# Antibody Fv variants against NADH dehydrogenase subunit E

Target, NADH dehydrogenase subunit E from Roseobacteraceae (possibly one domain of it): MKRMMAAASAGLVLTLGACIAPPEGVNPEDVQEYKLAAASIGCEMATEADFQPVELQAGLTREQSTGITSYLLSKGEAERLPGGGVKLTTGACS

Starting Fv: VH: QITLKESGPTLVKPTQTLTLTCTFSGFPRLSERMAMSWIRQPPGKALEWLASIDYDDEKYYNPSLKSRLTVTKDTSKNQVVLTMTNMDPVDTATYYCARLTRNIPVHWGQGTLVTVSS VL: DIQMTQSPSSLSTSVGDRVTITCRASQDIDDDLAWYQQKPGKAPKLLIYDADKFGSGVASRFSGSGSGTDFTFTISSLQPEDVATYFCQQTEEYPLTFGQGTKLEIK

Modelled complex:
């Protein structure tokens, strides 16, 4: 399986943290898989290494993972950690 | 929690057909990025991938065994079924069900040992 | 088909030692390489994927590196619970293929 080497060097335009809907290319099942994966590692993604297994389990690119994180933060279903990571606060993580 | 459980006979005679069922739970449905697979391991030997079936029923088989294998999926029962014909003692192995993301078996069942002998 | 050649086939070493296991693919697989730990009677556990990324609940003493055809798996300081067999797997294409494994023991 070849990697997508032409990674988007085009920046995301105008996302200031508040999302009304789930990110493009992400369906509700993807969000549910993200939540399951986060719960499986203890609900906190403090470092880059914590996001890797979540993205793998849910079958997400980093861009999709970042979008879901922002979406959950905007809904109050996740919160920022002091060190810059996130903690989910919904479902199995509540 | 995601769980996978293999079930079926543990003893099969040579020439018989083996049918194994994987029952899975804990996830809403297979996404477009995922597949279910059967992988076996003869005692003391390397893992051997047998077959995969993806979310829309596209099927993939190990070319060396393709004539003997059939994989099907029933999403209403959360089951994936492997059928392997003309069993031989060399097919004695632990058979695993796995959920794959990007060709990576991330979630594994506990496995079931199938012994083929007279 | 892509063949995976793993070495050594077995290794016996002491707690605290650095362990290195190598895997070679018969053709370029970019970074599409995973490492698994398997204890007797258990299913494999994914430790490393995409050559150097972490699976779920994996201790930081485990790491992977490499790309193309040559890959390395490292345990920085061997612990008693690391006694197991370790396998590589290419994830580039079907048929999915695995290394034959390295049995790791403690002296």
């Amino acid at each position: 399986m070849k990697r997508m080497m032409a990674a988007a060097s085009a920046g995301l335009v105008l996302t200031l943290g508040a999302c009304i809907a789930p990110p493009e290319g992400v369906n509700p099942e993807d969000v549910q898989e993200y939540k399951l994966a986060a719960a499986s590692i203890g609900c906190e993604m403090a470092t880059e290494a914590d996001f890797q297994p979540v993205e793998l389990q849910a079958g997400l690119t980093r861009e999709q993972s970042t979008g879901i994180t922002s979406y959950l933060l905007s809904k109050g279903e996740a919160e920022r950690l002091p060190g810059g990571g996130v903690k989910l606060t919904t479902g199995a993580c509540s | 929690q995601i769980t996978l459980k293999e079930s079926g006979p543990t003893l099969v005679k040579p020439t018989q057909t083996l049918t194994l069922t994987c029952t899975f739970s804990g996830f809403p449905r297979l996404s477009e990025r995922m597949a279910m697979s059967w992988i076996r391991q003869p005692p003391g030997k390397a893992l051997e991938w047998l077959a995969s079936i993806d979310y829309d029923d596209e099927k993939y088989y190990n070319p060396s065994l393709k004539s003997r294998l059939t994989v099907t999926k029933d999403t209403s029962k959360n089951q994936v079924v492997l059928t392997m014909t003309n069993m031989d003692p060399v097919d004695t192995a632990t058979y695993y069900c796995a959920r794959l993301t990007r060709n990576i078996p991330v979630h594994w069942g506990q496995g079931t040992l199938v012994t083929v002998s007279s | 088909d892509i063949q995976m050649t793993q070495s050594p086939s077995s290794l016996s070493t002491s707690v605290g030692d650095r362990v290195t296991i190598t895997c070679r693919a018969s053709q370029d697989i970019d970074d599409d390489l995973a490492w698994y730990q398997q204890k007797p009677g258990k299913a494999p556990k994914l430790l490393i994927y995409d050559a150097d990324k972490f699976g779920s609940g994996v201790a930081s003493r485990f790491s992977g590196s490499g790309s193309g055809t040559d890959f390395t798996f490292t345990i920085s300081s061997l612990q008693p619970e690391d006694v197991a067999t370790y396998f590589c797997q290419q994830t580039e294409e079907y048929p999915l293929t695995f290394g034959q494994g390295t049995k790791l023991e403690i002296k």

The site spans two helical stretches of the target. One carries the acidic Glu29, Asp30 and Glu33, and the other runs from Gln52 through Leu56 and Gln57 to Ala58, then enters a loop at Gly59. The Fv meets them with CDR-H1, CDR-H3 and the region around CDR-L2. Numbering is sequential along each chain and follows no antibody scheme.

All structures here are modelled, and every binding outcome is a prediction drawn from them, not a measurement. Each design is built on, and compared with, the best so far, called the incumbent.

## CDR-H1 and the Gln52–Gly59 stretch

The first design combines heavy-chain S31N with light-chain K53H, and predicted binding is stronger. Heavy-chain Ser31 only grazes target Asp30, whereas Asn31 hydrogen-bonds to the backbone of target Ala58 and Gly59. Light-chain His53 rests against target Gln52 as the lysine did. Nearby, heavy-chain Arg33 loses its salt bridge to target Asp30 and its bonds to the target backbone. An amide suits the exposed backbone at a helix end, so Asn31 is the likelier contributor, although the mutations are not separated. Both carry forward.

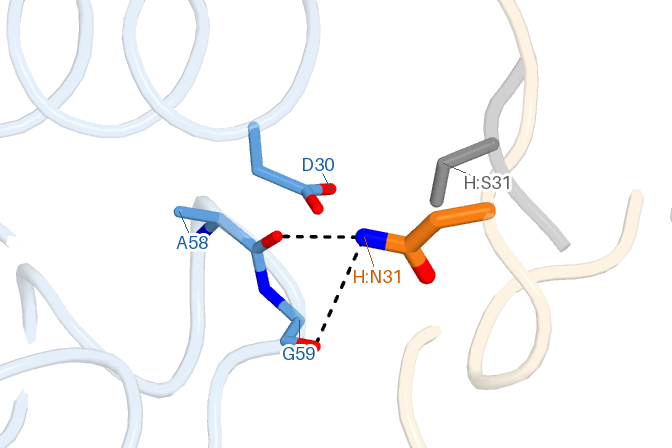
Heavy-chain S31N with target Asp30, Ala58 and Gly59, showing the old side chain in gray, the new one in orange and target residues in blue. Each close-up shows one of several predicted models, with close polar atoms joined by dashes; a bond that most other predictions lack is treated as absent in the text.

Heavy-chain H107Y leaves computed binding about level. His107 lies against target Gln57, and tyrosine keeps that contact while adding a hydrogen bond. Heavy-chain Arg33 also gains bonds to target Gly59 and Gln64. There seems to be room for a larger ring, but the contacts do not explain why the added bonds bring no benefit. The incumbent keeps His107.

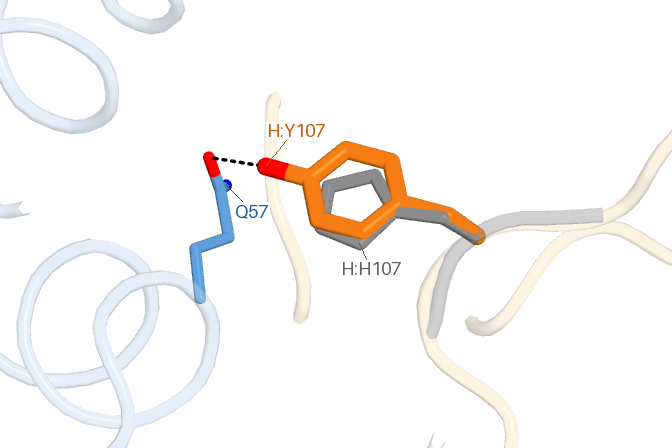
Heavy-chain H107Y beside target Gln57.

## The heavy-chain loops at Leu56, Gly59 and Glu33

With heavy-chain R33A/T101L, predicted binding is far weaker. In the incumbent, Arg33 lies against target Gly59, while Thr101 touches target Leu56 and hydrogen-bonds to its backbone. Alanine lacks arginine's reach, and leucine puts a bulkier hydrocarbon where a hydroxyl was. Either could be responsible, and the design yields no reliable pose to inspect. Neither mutation is kept.

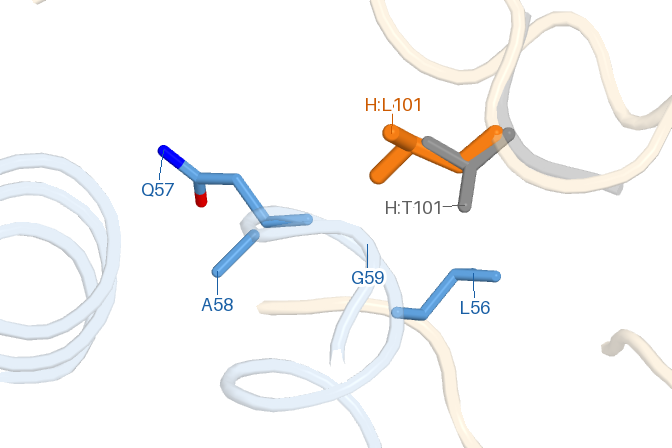
Heavy-chain T101L laid onto the incumbent's pose, with target Leu56, Gln57, Ala58 and Gly59.

Heavy-chain G26I/R99D sends computed binding sharply down. Gly26 only brushes target Leu36, but Arg99 forms a salt bridge with target Glu33 and a hydrogen bond to the backbone of target Gln57. The new complex cannot be placed with confidence. A negative aspartate facing Glu33 is a plausible cause, though replacing a flexible glycine with branched isoleucine may also distort CDR-H1. The incumbent stands.

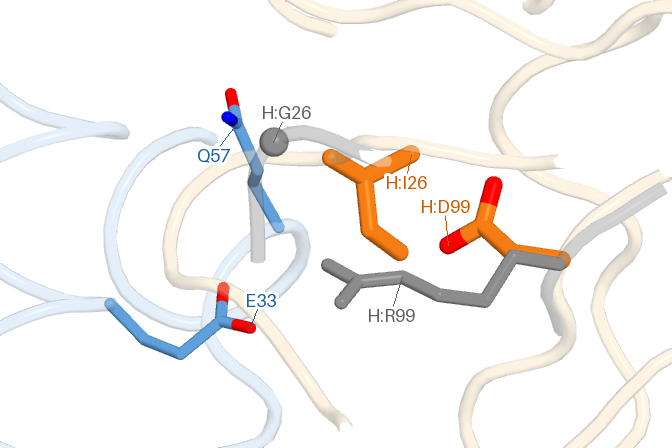
Heavy-chain G26I/R99D laid onto the incumbent's pose, with target Glu33 and Gln57.

## CDR-L2 along the helix

Light-chain F54W makes little difference to predicted binding. Phe54 hydrogen-bonds to target Gln52 through its own backbone, and Trp54 merely skims target Gln52 and Pro53. Heavy-chain Arg33 again picks up bonds to target Gly59 and Gln64. Neither ring makes substantial contact with the target, which may be why the swap is tolerated. Phe54 stays.

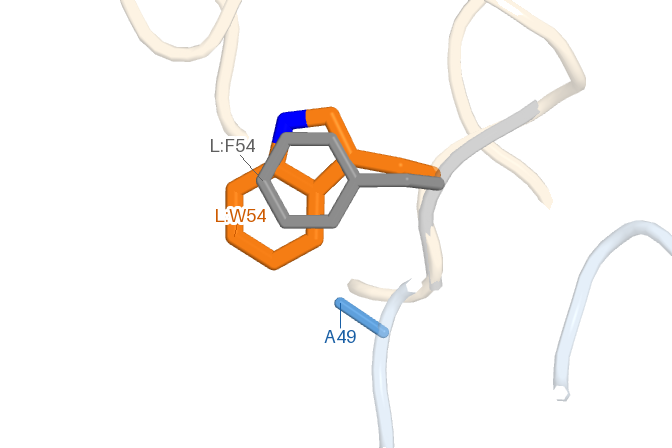
Light-chain F54W near target Ala49, with the old binder laid onto the new pose.

Light-chain G55E makes predicted binding stronger. Gly55 scarcely reaches target Pro53, while glutamate extends far enough to hydrogen-bond to target Gln57. Neighbouring light-chain Ser56 now meets target Ile41, and light-chain Phe54 loses its backbone bond to target Gln52. A carboxylate is a good acceptor for a glutamine amide, so the gain probably comes from giving Gln57 a polar partner at a nearly unused position. This design becomes the incumbent.

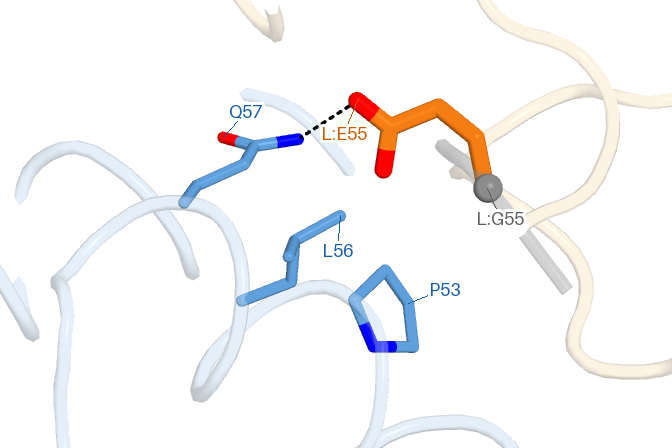
Light-chain G55E with target Pro53, Leu56 and Gln57.

## Both chains around Leu56 and Gln57

When heavy-chain T101L is paired with light-chain Y49M, computed binding goes far down. Tyr49, a framework residue, lies across target Gln52 and Leu56 and hydrogen-bonds to the Gln52 backbone. Thr101 bonds to the backbone of Leu56, a helical turn away. Neither replacement has a hydroxyl, so the loss of these polar anchors is a reasonable explanation, though no dependable pose emerges to confirm it. The design is dropped.

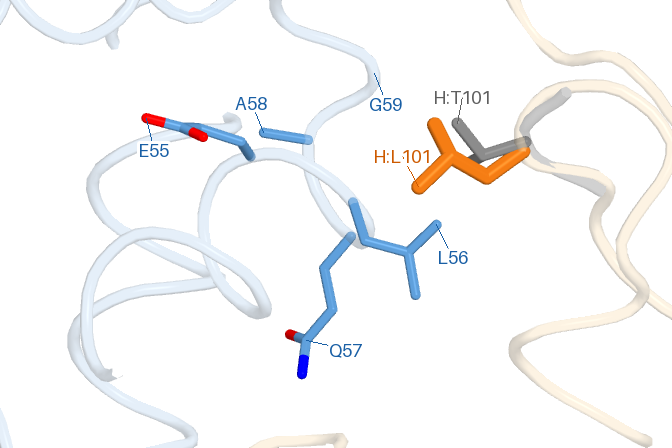
Heavy-chain T101L laid onto the incumbent's pose, with target residues Glu55 through Gly59.

Heavy-chain H107A weakens predicted binding. Alanine makes no steady contact where the histidine rested on target Gln57. Elsewhere, heavy-chain Arg29 loses its salt bridge to target Glu29, and heavy-chain Arg33 gains contact with target Thr61. Since tyrosine does about as well as histidine, position 107 appears to need enough bulk to reach Gln57 more than it needs a particular ring. His107 is retained.

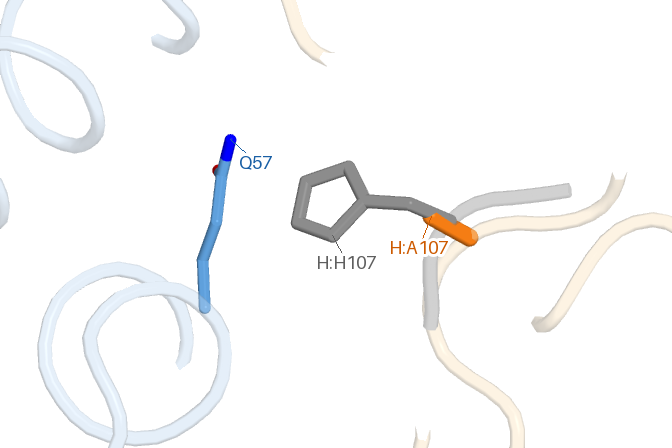
Heavy-chain H107A beside target Gln57.

Heavy-chain R33I with light-chain Y49L gives much weaker predicted binding. The mutations remove the arginine that lies on target Gly59 and the tyrosine that spans target Gln52 and Leu56, and the Fv's placement becomes uncertain. Shorter aliphatic side chains probably cannot supply the same reach or hydrogen bonding, but the loss cannot be assigned to either alone. The incumbent is unchanged.

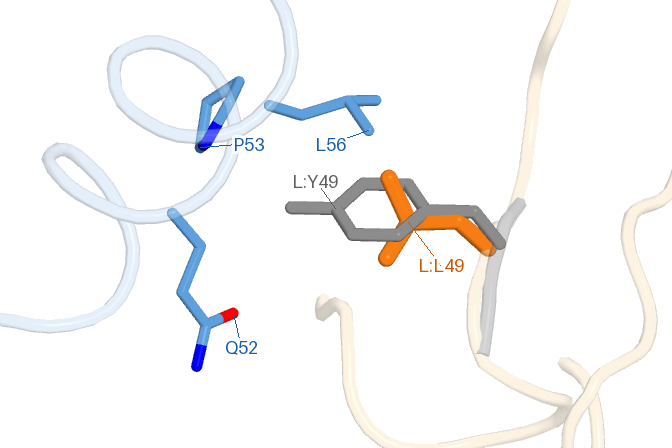
Light-chain Y49L laid onto the incumbent's pose, with target Gln52, Pro53 and Leu56.

Computed binding falls steeply with heavy-chain T101G. Glycine has no side chain to touch target Leu56 or bond to its backbone, and it may also loosen CDR-H3. No trustworthy pose results. Because this mutation stands alone, it shows that the modelled interface depends on Thr101, though it does not distinguish hydrogen bonding from packing or loop shape. Thr101 stays.

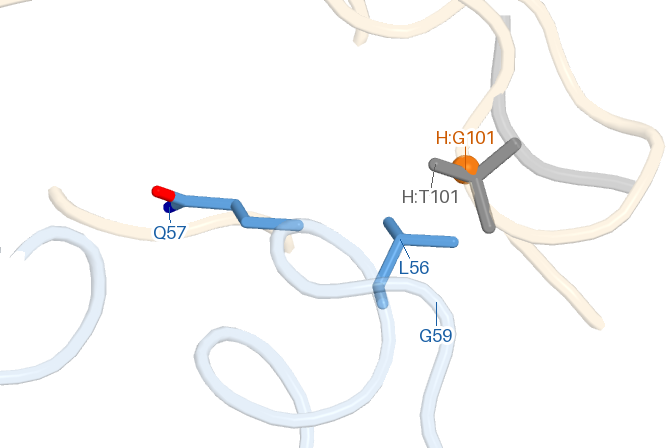
Heavy-chain T101G with target Leu56, Gln57 and Gly59.

## The helix end and the edges of the site

Heavy-chain M34Q together with light-chain H53K raises computed binding. Met34 only leans on target Ala58, whereas Gln34 hydrogen-bonds to the backbone of target Gln57 and sits against Gly59. Light-chain position 53 returns to lysine and still contacts target Gln52. The gain comes even though heavy-chain Arg99 loses its bond to the Gln57 backbone and heavy-chain Arg29 its salt bridge to target Glu29. Glutamine offers a donor at about methionine's length, which plausibly suits the helix end, but the lysine may contribute too. Both mutations enter the incumbent.

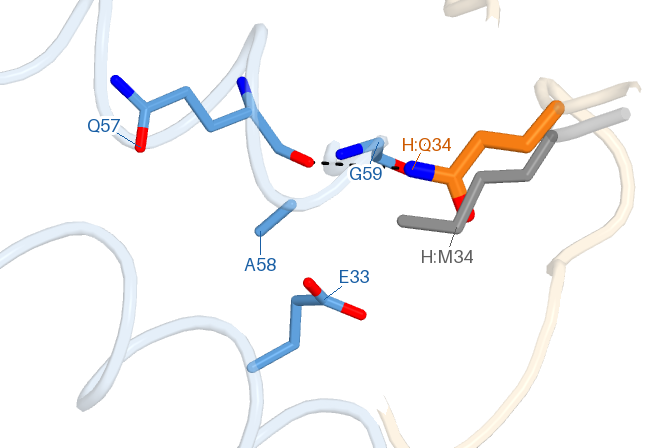
Heavy-chain M34Q with target Glu33, Gln57, Ala58 and Gly59.

Predicted binding is essentially unchanged by heavy-chain D56K. This CDR-H2 position has no steady target contact with either side chain, so the charge reversal is probably too far from the acidic patch to matter. The incumbent keeps Asp56.

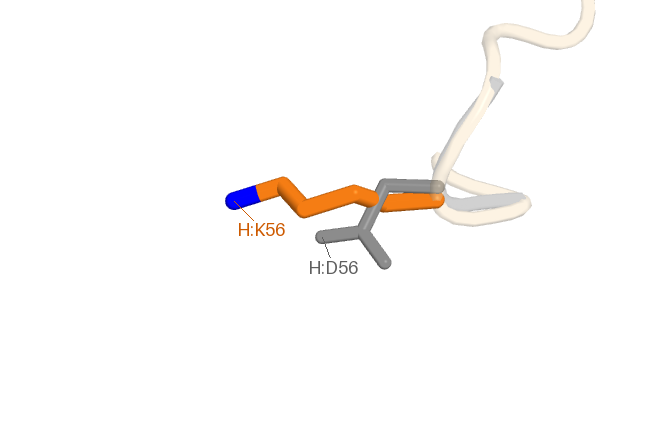
Heavy-chain D56K, with no target residue close enough to be drawn.

For heavy-chain R33L with light-chain E55F, predicted binding is far weaker. In the current incumbent, Arg33 lies along target Gly59 and Thr61 and hydrogen-bonds to the Gly59 backbone and to target Gln64. Leu33 hardly reaches target Leu60 and Thr61. Light-chain Phe55 trades the hydrogen bond to target Gln57 for packing against Leu56 and Gln57. The pose shifts: heavy-chain Ile104 meets target Leu56, while heavy-chain Pro28 and Arg29 lose their packing on the acidic helix. The added hydrophobic contact apparently cannot make up for what is lost, and neither mutation is kept.

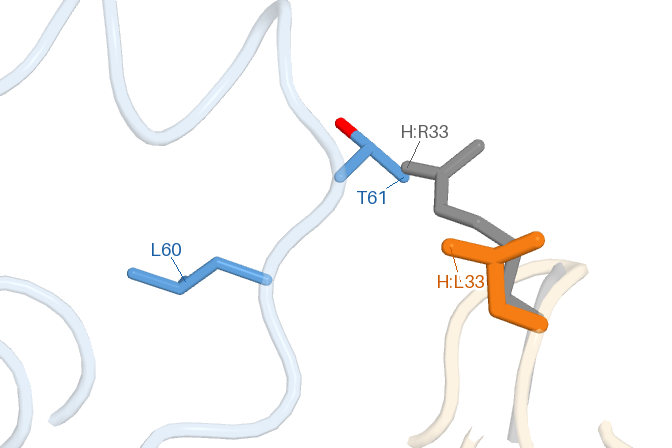
Heavy-chain R33L with target Leu60 and Thr61, the old binder laid onto the new pose.

With heavy-chain P28N, computed binding holds roughly steady. Pro28 rests on target Glu29 and Gln32, while Asn28 bonds to Glu29 through its own backbone, which has the NH that proline lacks. The bond to the target Gln57 backbone also passes from heavy-chain Gln34 to heavy-chain Arg99. These exchanges seem to cancel, and Pro28 remains.

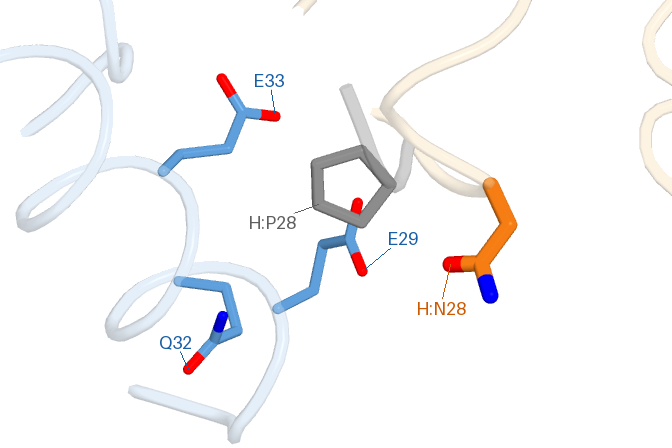
Heavy-chain P28N with target Glu29, Gln32 and Glu33.

## CDR-H3 and its neighbours

Heavy-chain T101V plus light-chain E55L lowers computed binding by a wide margin. Valine has nearly threonine's shape and still touches target Leu56, but loses the bond to its backbone. Light-chain Leu55 only grazes target Pro53 and Leu56, and the hydrogen bonds to target Gln57 from light-chain positions 55 and 56 disappear. New CDR-H1 contacts, including a salt bridge from heavy-chain Arg29 to target Glu29, do not compensate. This suggests that shape without polar groups is insufficient here, though each mutation's share is unknown. The design is set aside.

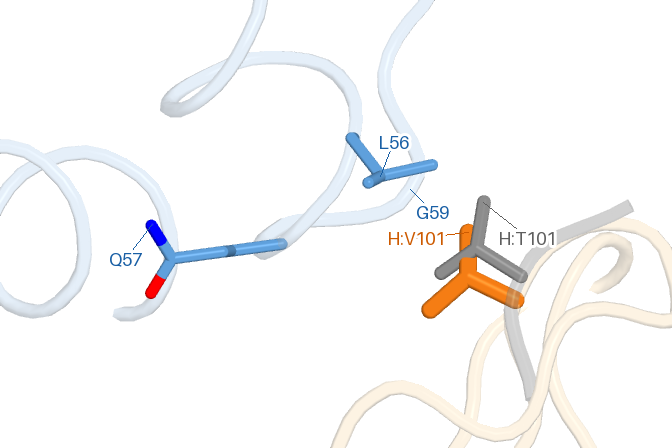
Heavy-chain T101V with target Leu56, Gln57 and Gly59.

Heavy-chain Q34M/V106T has weaker predicted binding. Met34 contacts target Glu33 and Ala58 but gives up the bond to the Gln57 backbone, which heavy-chain Arg99 regains. Val106 covers target Leu56 and Gln57, while the more polar Thr106 keeps only Leu56. Heavy-chain Arg29 also loses its salt bridge to target Asp30, and light-chain Ser56 its bond to target Gln57. The result fits a preference for an amide at 34, a nonpolar side chain at 106, or both. The incumbent holds.

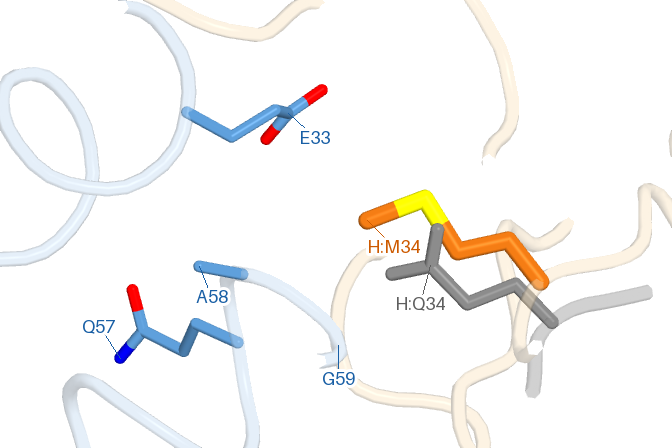
Heavy-chain Q34M with target Glu33, Gln57, Ala58 and Gly59.

Combining heavy-chain R99H with light-chain F54N takes computed binding a long way down. Arg99 pairs with target Glu33 in the incumbent, whereas Phe54 has only glancing contact with target Gln52 and Pro53. Histidine is shorter than arginine and mostly uncharged, so a lost salt bridge is the likelier cause. With paired mutations and no reliable pose, that remains an inference. Neither carries forward.

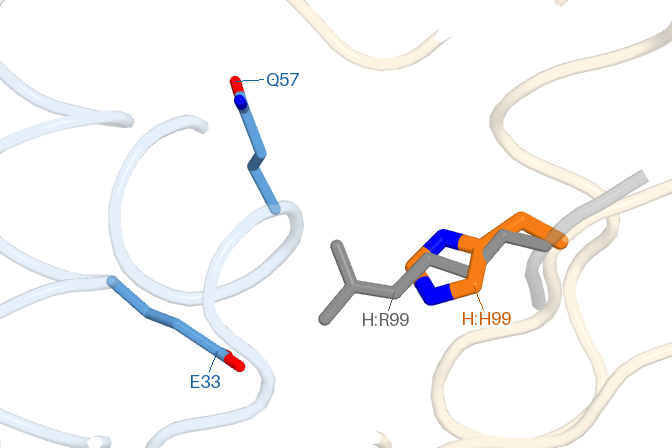
Heavy-chain R99H with target Glu33 and Gln57.

## The whole interface

The best design carries heavy-chain S31N/M34Q and light-chain G55E. Its predicted binding is far stronger than that of the starting Fv, and its interface is modelled with confidence.

Its sequence: VH: QITLKESGPTLVKPTQTLTLTCTFSGFPRLNERQAMSWIRQPPGKALEWLASIDYDDEKYYNPSLKSRLTVTKDTSKNQVVLTMTNMDPVDTATYYCARLTRNIPVHWGQGTLVTVSS VL: DIQMTQSPSSLSTSVGDRVTITCRASQDIDDDLAWYQQKPGKAPKLLIYDADKFESGVASRFSGSGSGTDFTFTISSLQPEDVATYFCQQTEEYPLTFGQGTKLEIK

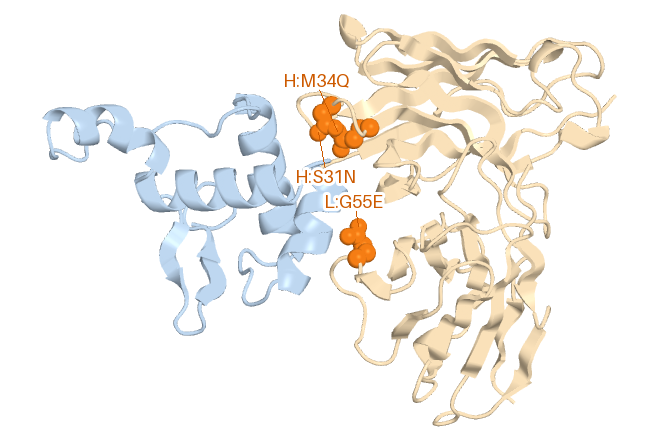
The final complex, with the target in pale blue, the binder in pale orange and side chains that differ from the start as orange spheres.

The predictions favor a binder that offers hydrogen bonds to the target backbone from Leu56 to Gly59. On the heavy chain, that means a small hydroxyl-bearing threonine at 101 and probably amides at 31 and 34, although those amides were only changed alongside other mutations. Target Gln57 is best served by an acceptor such as glutamate at light-chain 55 and a ring, histidine or tyrosine, at heavy-chain 107.

Paired mutations also support keeping heavy-chain Arg99 opposite target Glu33, heavy-chain Arg33 along the target's Gly59 loop, and light-chain Tyr49 and nonpolar heavy-chain Val106 over target Leu56. Heavy-chain 28 and 56 tolerate the substitutions tried, and light-chain 54 accepts another aromatic residue. The predictions disfavor trimming heavy-chain 101 or 107, removing the positive charge facing Glu33, and replacing the polar anchors with purely hydrophobic side chains.